Side-chain variation in a minibinder against branched-chain amino acid dehydrogenase

The target is the deaminating branched-chain amino acid dehydrogenase from Actinomycetota.

Target sequence: MDVFDRIGADDYEQVVFCHDRGTGLRAIVAVHSTRLGPALGGTRFYPYPSEADGLEDVLRLARGMTYKAAAAGLDLGGGKAVIFGDPRRDKSEALLRAYARHVEALGGRYLTAEDVGTTQADMDIVRRETRFVTGVSRELGGSGDPSDATAYGVLWAMKAVAQRLWGDTSLVGRHVAVAGVGKVGRALVGHLAEERARVTVADVTPVAVEWAVTEVGAEVVAVEKIHAVECDIYSPCALGGVLNTSTIPELRCAAVLGSANNQLADGAASARLLADAGVLYAPDFVVNAGGLINIAEELAPGGYHPDLARAAVRRIFDTLTSVLSAAEQDGVTTAEAADRRAQDRIAALSAVHQIRIPS

Starting binder sequence: MSKVEAVFRTLKALIEENPDEVSPESLQAWFAQALEENPDLTEEEVMEAGELFADELEKIDELEGADMTYEAAQFLAEFIIDELEAQQ

Modelled complex:
Amino acid sequence: MDVFDRIGADDYEQVVFCHDRGTGLRAIVAVHSTRLGPALGGTRFYPYPSEADGLEDVLRLARGMTYKAAAAGLDLGGGKAVIFGDPRRDKSEALLRAYARHVEALGGRYLTAEDVGTTQADMDIVRRETRFVTGVSRELGGSGDPSDATAYGVLWAMKAVAQRLWGDTSLVGRHVAVAGVGKVGRALVGHLAEERARVTVADVTPVAVEWAVTEVGAEVVAVEKIHAVECDIYSPCALGGVLNTSTIPELRCAAVLGSANNQLADGAASARLLADAGVLYAPDFVVNAGGLINIAEELAPGGYHPDLARAAVRRIFDTLTSVLSAAEQDGVTTAEAADRRAQDRIAALSAVHQIRIPS
Amino acid sequence: MSKVEAVFRTLKALIEENPDEVSPESLQAWFAQALEENPDLTEEEVMEAGELFADELEKIDELEGADMTYEAAQFLAEFIIDELEAQQ
């Protein structure tokens, strides 16, 4: 195990190995960066095949959180934690409280939340030992289900695209094809109906489709056809990798943006194909940041306030507007422009934050 | 055992019967099949099942690069089953 080579490759600030014999706790906390603020990232509880696999995962996820928070315009760095074991057999209140005391010992450098293998109820247990946790129940000041905030962010991203393409933020009479009518997609479809947009949906779940038809008069297509619908906006809100060498040539939309993570199958190659096809792509990690922005409001000094959170989520309009303008000005893809914006934010603010002040 | 839990036990069986075919696409199709095989759910229970599935899938579908593996899909189903049992 060459931990220092791995840490050095992407300049991680701190990696902490946590142990407690009495509870069986074995955990790793990775702090990739606190340059923009405290490192935020969830606690994954997972039966990794090896310690090396757990280390690899925690490092990758912590780094990813740094760039996601920067792209969202948040004053947060990136971190992540993994707990080794099977949450079915090995999780206990005592184990989680031992873990939480390790989190408290980091003094606010790391803020945790739920991830694979942990739940909101687990975060409530963690909260009994540390204040450095988000995603707790509403009784403990949590923000609730982030899906509405995510959908609200996508809506405002669509308004930014509408202004760019058609000179008007209005979605009235625009045709939006939504792939996936889960929690986020359902909320988005509701917003689109309120905006008086025409909506086409696809979902593998008949009840979700029936809801959309009944409640908003949506049109329906098969899941494998939704990307080829002739529309103004195609909105992927389910699977990743849906923008690839097979689907991009079949697109019949002016723009693509939605809540799904990892929409580009081949990153830069997929982004180039979209640009060459004349389709505006709004980068997924900019567009879908509403949930992250919303949970970050739990950290506000006065606690979570829904109106302030919604105002913060609306700023996705401005962020995306800036990304689209930068892509045009610099002659790069929108995906590259968004990456550059996140990197530039980190670089610019790192120099300011060398001036440490007490909190 | 709740009717929502039965859906995820059906999903788990479908995953275990098809270990070489696991993908995000197949997992969603098997979830839809699991709903069809458990027709006694109310609309509220179907929505609950869909929300549990989507929430856990989103966690596995992290920031970049994670491929859906047999082990991750099996874990998703088992974790949901365990959480539902703990609520009873």

None of these binders has been made or assayed, and all structures and binding effects are computed predictions.

The first mutant combines E51L in helix 3 with D82L in helix 4, and its predicted binding is far weaker than that of the starting design. The leucines still touch target K183 and R88, respectively, but the salt bridge to R88 disappears, as does the one between binder D55 and target K183. Removing acids beside these basic residues probably explains the loss, although neither mutation can be blamed alone.

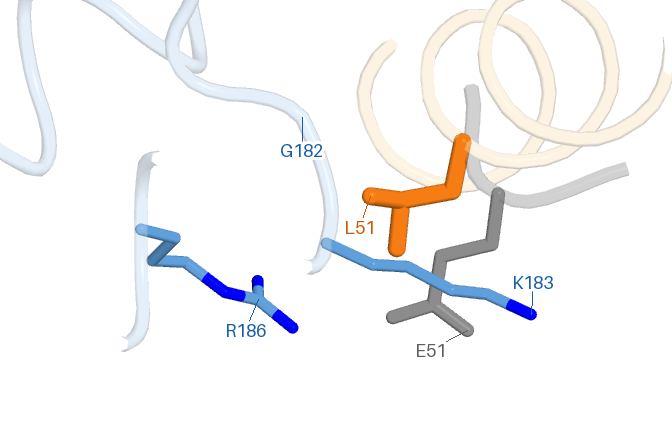
E51L near target G182, K183 and R186, with the old side chain in gray, the new one in orange and target residues in blue. The close-ups each come from a single predicted structure, whose polar contacts are dashed; the text counts only contacts that most of the models share.

E62N, in helix 3, leaves predicted affinity essentially unchanged, so the starting design remains the current lead. The asparagine only grazes target L61, K68 and N261, and a backbone hydrogen bond to target N262 is lost, apparently at little cost.

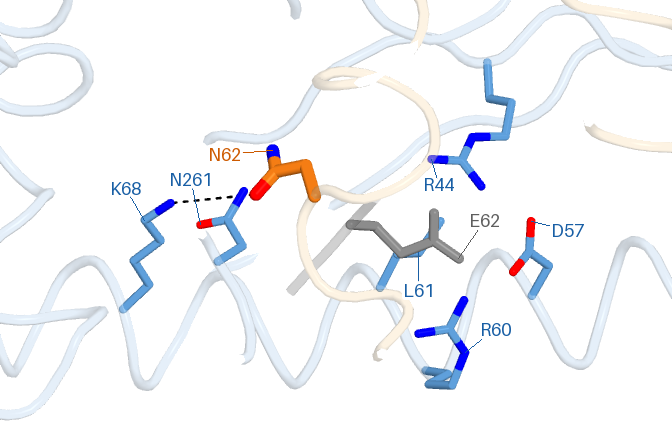
E62N with target R60, L61, K68 and N261.

Together, K59Q and D61V in helix 3 are expected to hurt greatly. In the current lead, K59 lies along target E114, D115 and V116, forming a salt bridge with E114 and a hydrogen bond to the backbone of T118, while binder D61 makes little contact. The mutant cannot be placed reliably on the target, so the lysine's importance is only an inference from its former contacts.

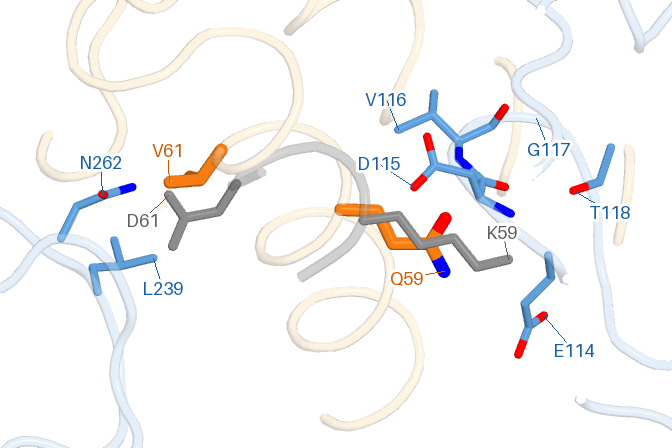
K59Q and D61V with target E114 to T118, L239 and N262.

L63D, also in helix 3, is predicted to be harmless, but brings no gain and is not retained. The leucine rests against target G64 and M65, whereas the aspartate meets target L61, suggesting that a hydrophobic side chain is optional here.

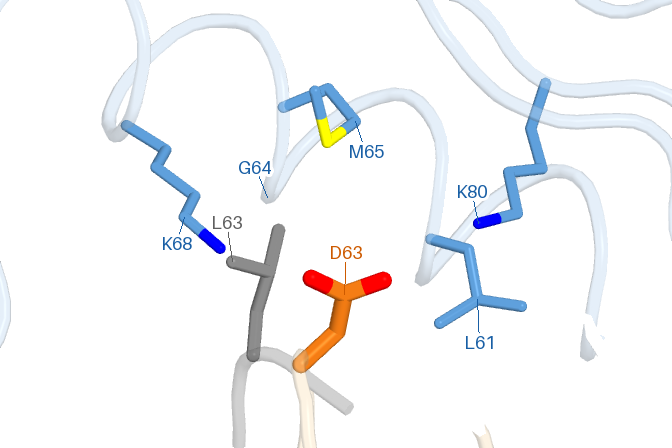
L63D beside target L61, G64 and M65.

With E71P in helix 4, predicted affinity falls. Both residues only brush target Y46, so local contacts offer no explanation. Proline lacks the amide hydrogen used in helical bonding and may distort the binder, which would fit the shift of binder L63 away from target M65 toward R44 and Y46.

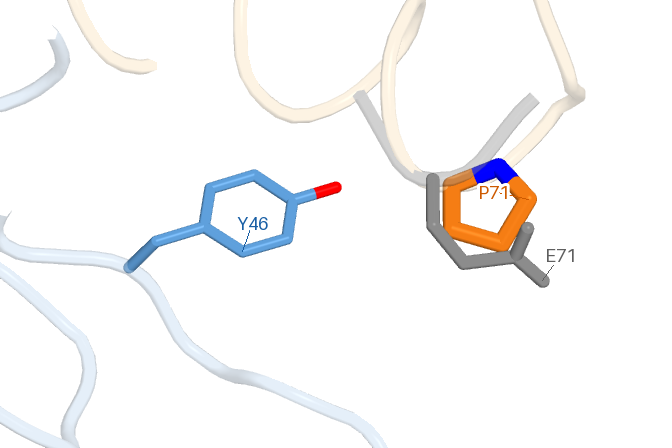
E71P near target Y46.

Pairing Q28F in helix 2 with M47Y in helix 3 makes little difference to predicted binding. The phenylalanine covers target V204 and L239 as the glutamine does, and the tyrosine lies against target R186, V207 and A208, where the methionine hardly reaches R186. The added aromatic contact brings no evident benefit, and the pair is set aside.

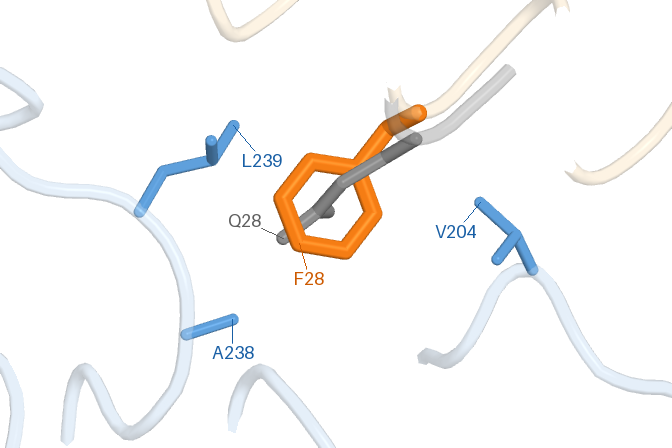
Q28F with target V204, A238 and L239.

Predicted binding is stronger with E51D, and this mutant becomes the current lead. The aspartate keeps the contact with target K183 and adds a salt bridge to target R186. Since the charge is unchanged, the shorter side chain presumably holds its carboxylate in a better position within this basic patch.

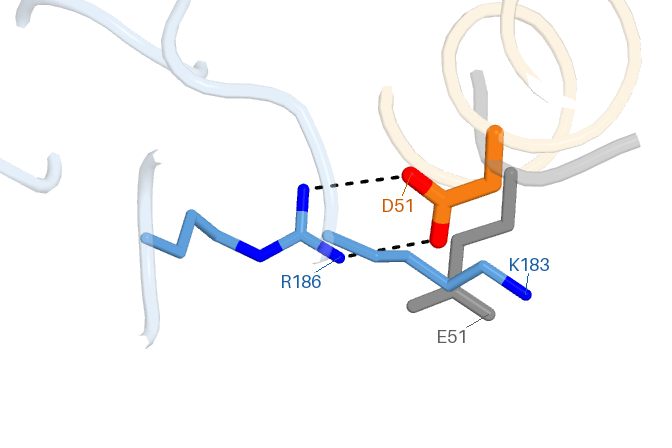
E51D beside target K183 and R186.

On this new background, E62Q is predicted to be neutral and is not carried forward. Binder E62 now forms a salt bridge with target K68 but also sits near the acidic target D115, while glutamine only skims both. Removing the charge may cancel an attraction and a repulsion together.

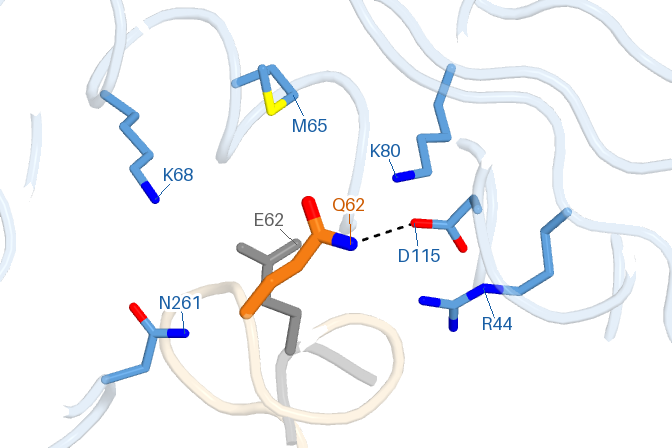
E62Q among target R44, K68, K80, D115 and N261.

The mutant carrying E43D and D61Q, both in helix 3, is more likely to bind, by the model, and takes over as the current lead. D43 stays against target V207 and, in this structure, avoids the like charge of target E210. Q61 keeps a backbone hydrogen bond to target N262, reaches target L239, and hydrogen bonds to the backbone of A238 and G240 in the same loop. Either mutation could account for the gain, which comes despite the loss of the salt bridge between binder K59 and target E114.

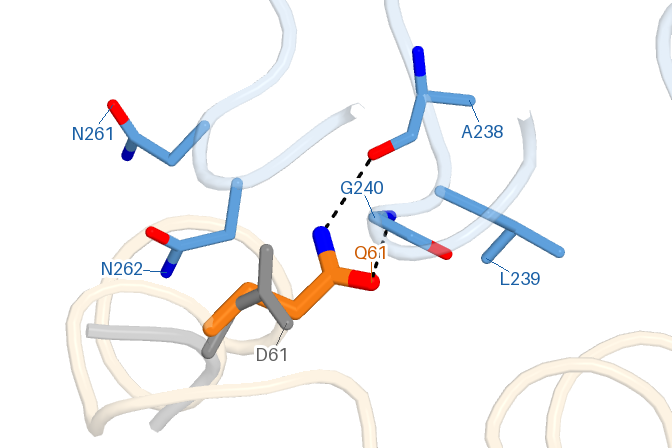
D61Q with target A238, L239, G240 and N262.

Predicted affinity holds steady when Q61N and E62N are combined, and the current lead stands. The shorter N61 gives up the target loop from A238 to G240, while N62 gains hydrogen bonds with target R60 and N262, and binder K59 pairs with target E114 again. These changes may offset one another, or the loop contacts of Q61 may contribute little.

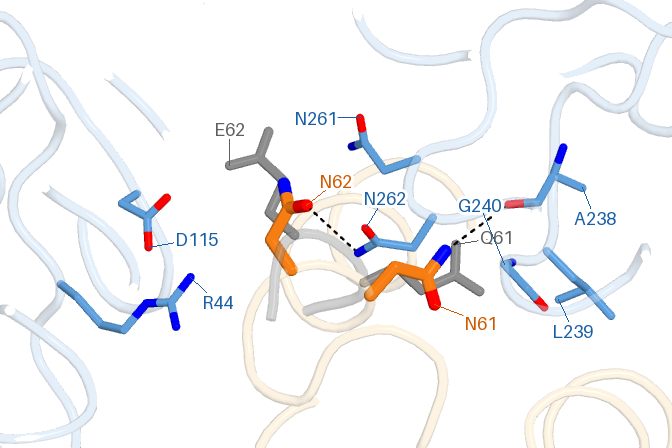
Q61N and E62N with target D115, A238 to G240, N261 and N262.

V46E, in helix 3, is expected to help and joins the current lead. Valine touches only target V207, whereas glutamate also contacts P206 and hydrogen bonds to the V207 backbone. Backbone amides near the start of a helix often lack partners, which may be why a carboxylate suits this otherwise nonpolar spot.

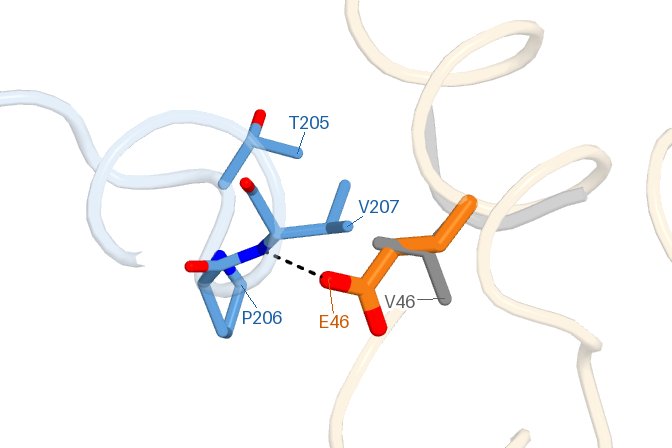
V46E beside target T205, P206 and V207.

The loop mutation G65S has no appreciable effect on predicted binding and is not kept. A glancing contact with target N262 gives way to one with target R60. Nearby, binder L63 gains contact with target G64 and M65 while binder I60 leaves target V116, a rearrangement with no apparent net benefit.

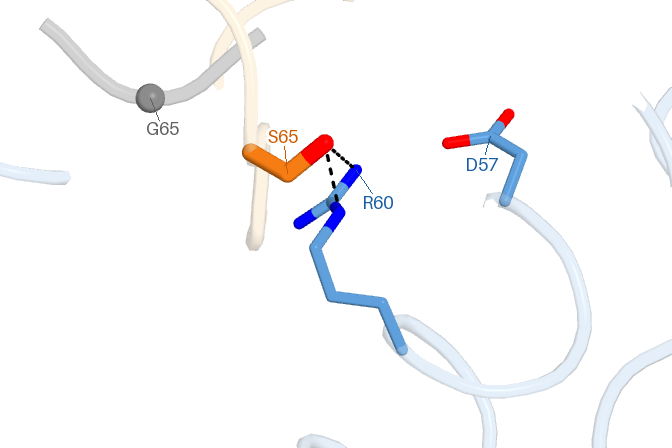
G65S near target D57 and R60, with the old binder superimposed on the new pose.

I60M, in helix 3, is expected neither to help nor to hurt, so isoleucine stays. Both side chains lean on target V116, which seems to accept either hydrophobic shape.

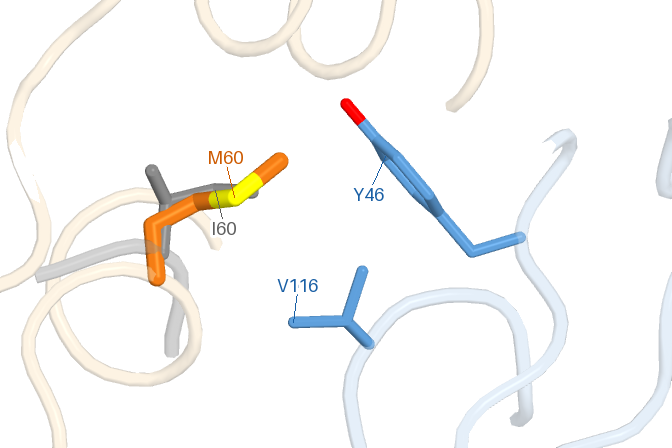
I60M with target Y46 and V116.

F79N, in helix 4, leaves the design about as likely to bind, by the model, and is not adopted. The phenylalanine lies against target G117 and T119, whereas asparagine scarcely reaches P87 and G117. The ring therefore seems to contribute less than its contacts suggest.

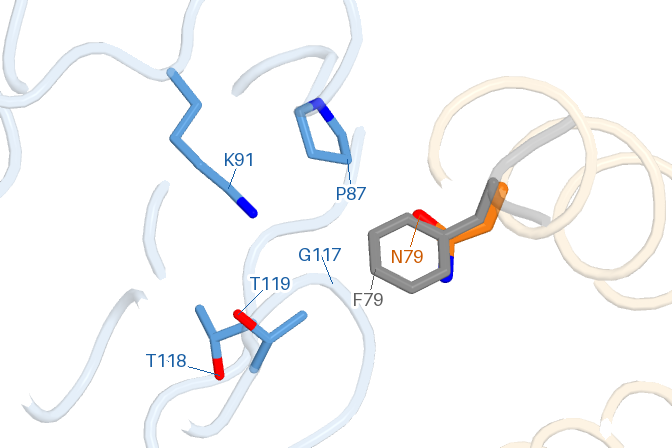
F79N near target P87, G117 and T119.

The best design overall carries E43D, V46E, E51D and D61Q, and its predicted binding is far stronger than that of the starting design.

Final binder sequence: MSKVEAVFRTLKALIEENPDEVSPESLQAWFAQALEENPDLTDEEEMEAGDLFADELEKIQELEGADMTYEAAQFLAEFIIDELEAQQ

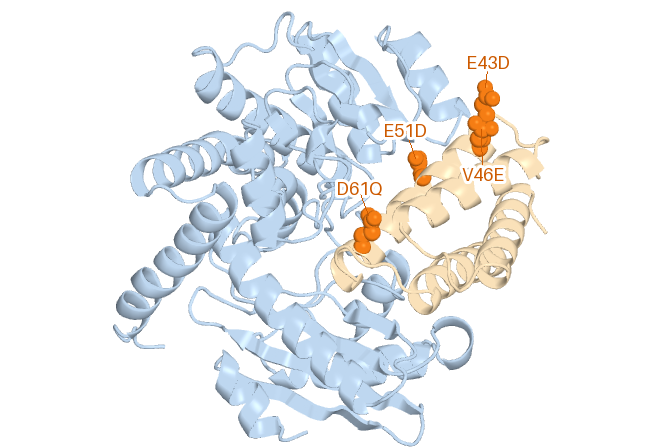
The final complex, with the target in pale blue, the binder in pale orange and the side chains that differ from the start as orange spheres.

The predictions favor a binder whose helix 3 presents well-placed acidic and polar groups. The clearest preferences are a short acid at position 51, facing target K183 and R186, and glutamate at 46, reaching the backbone of target V207. Aspartate at 43 and glutamine at 61 are favored as a pair. Lysine at 59, beside target V116 and T118, and an acid at 82, near target R88, seem worth preserving, although that evidence comes from double mutants. Binder D55 pairs with target K183, and binder F75 lies among target Y46, P47, P87 and V116, but neither is varied here.

Binder positions 28, 47, 60, 62, 63, 65 and 79 tolerate the substitutions examined without a predicted gain. The predictions disfavor proline at 71 within helix 4, replacing the acids at 51 and 82 together with leucine, and combining glutamine at 59 with valine at 61.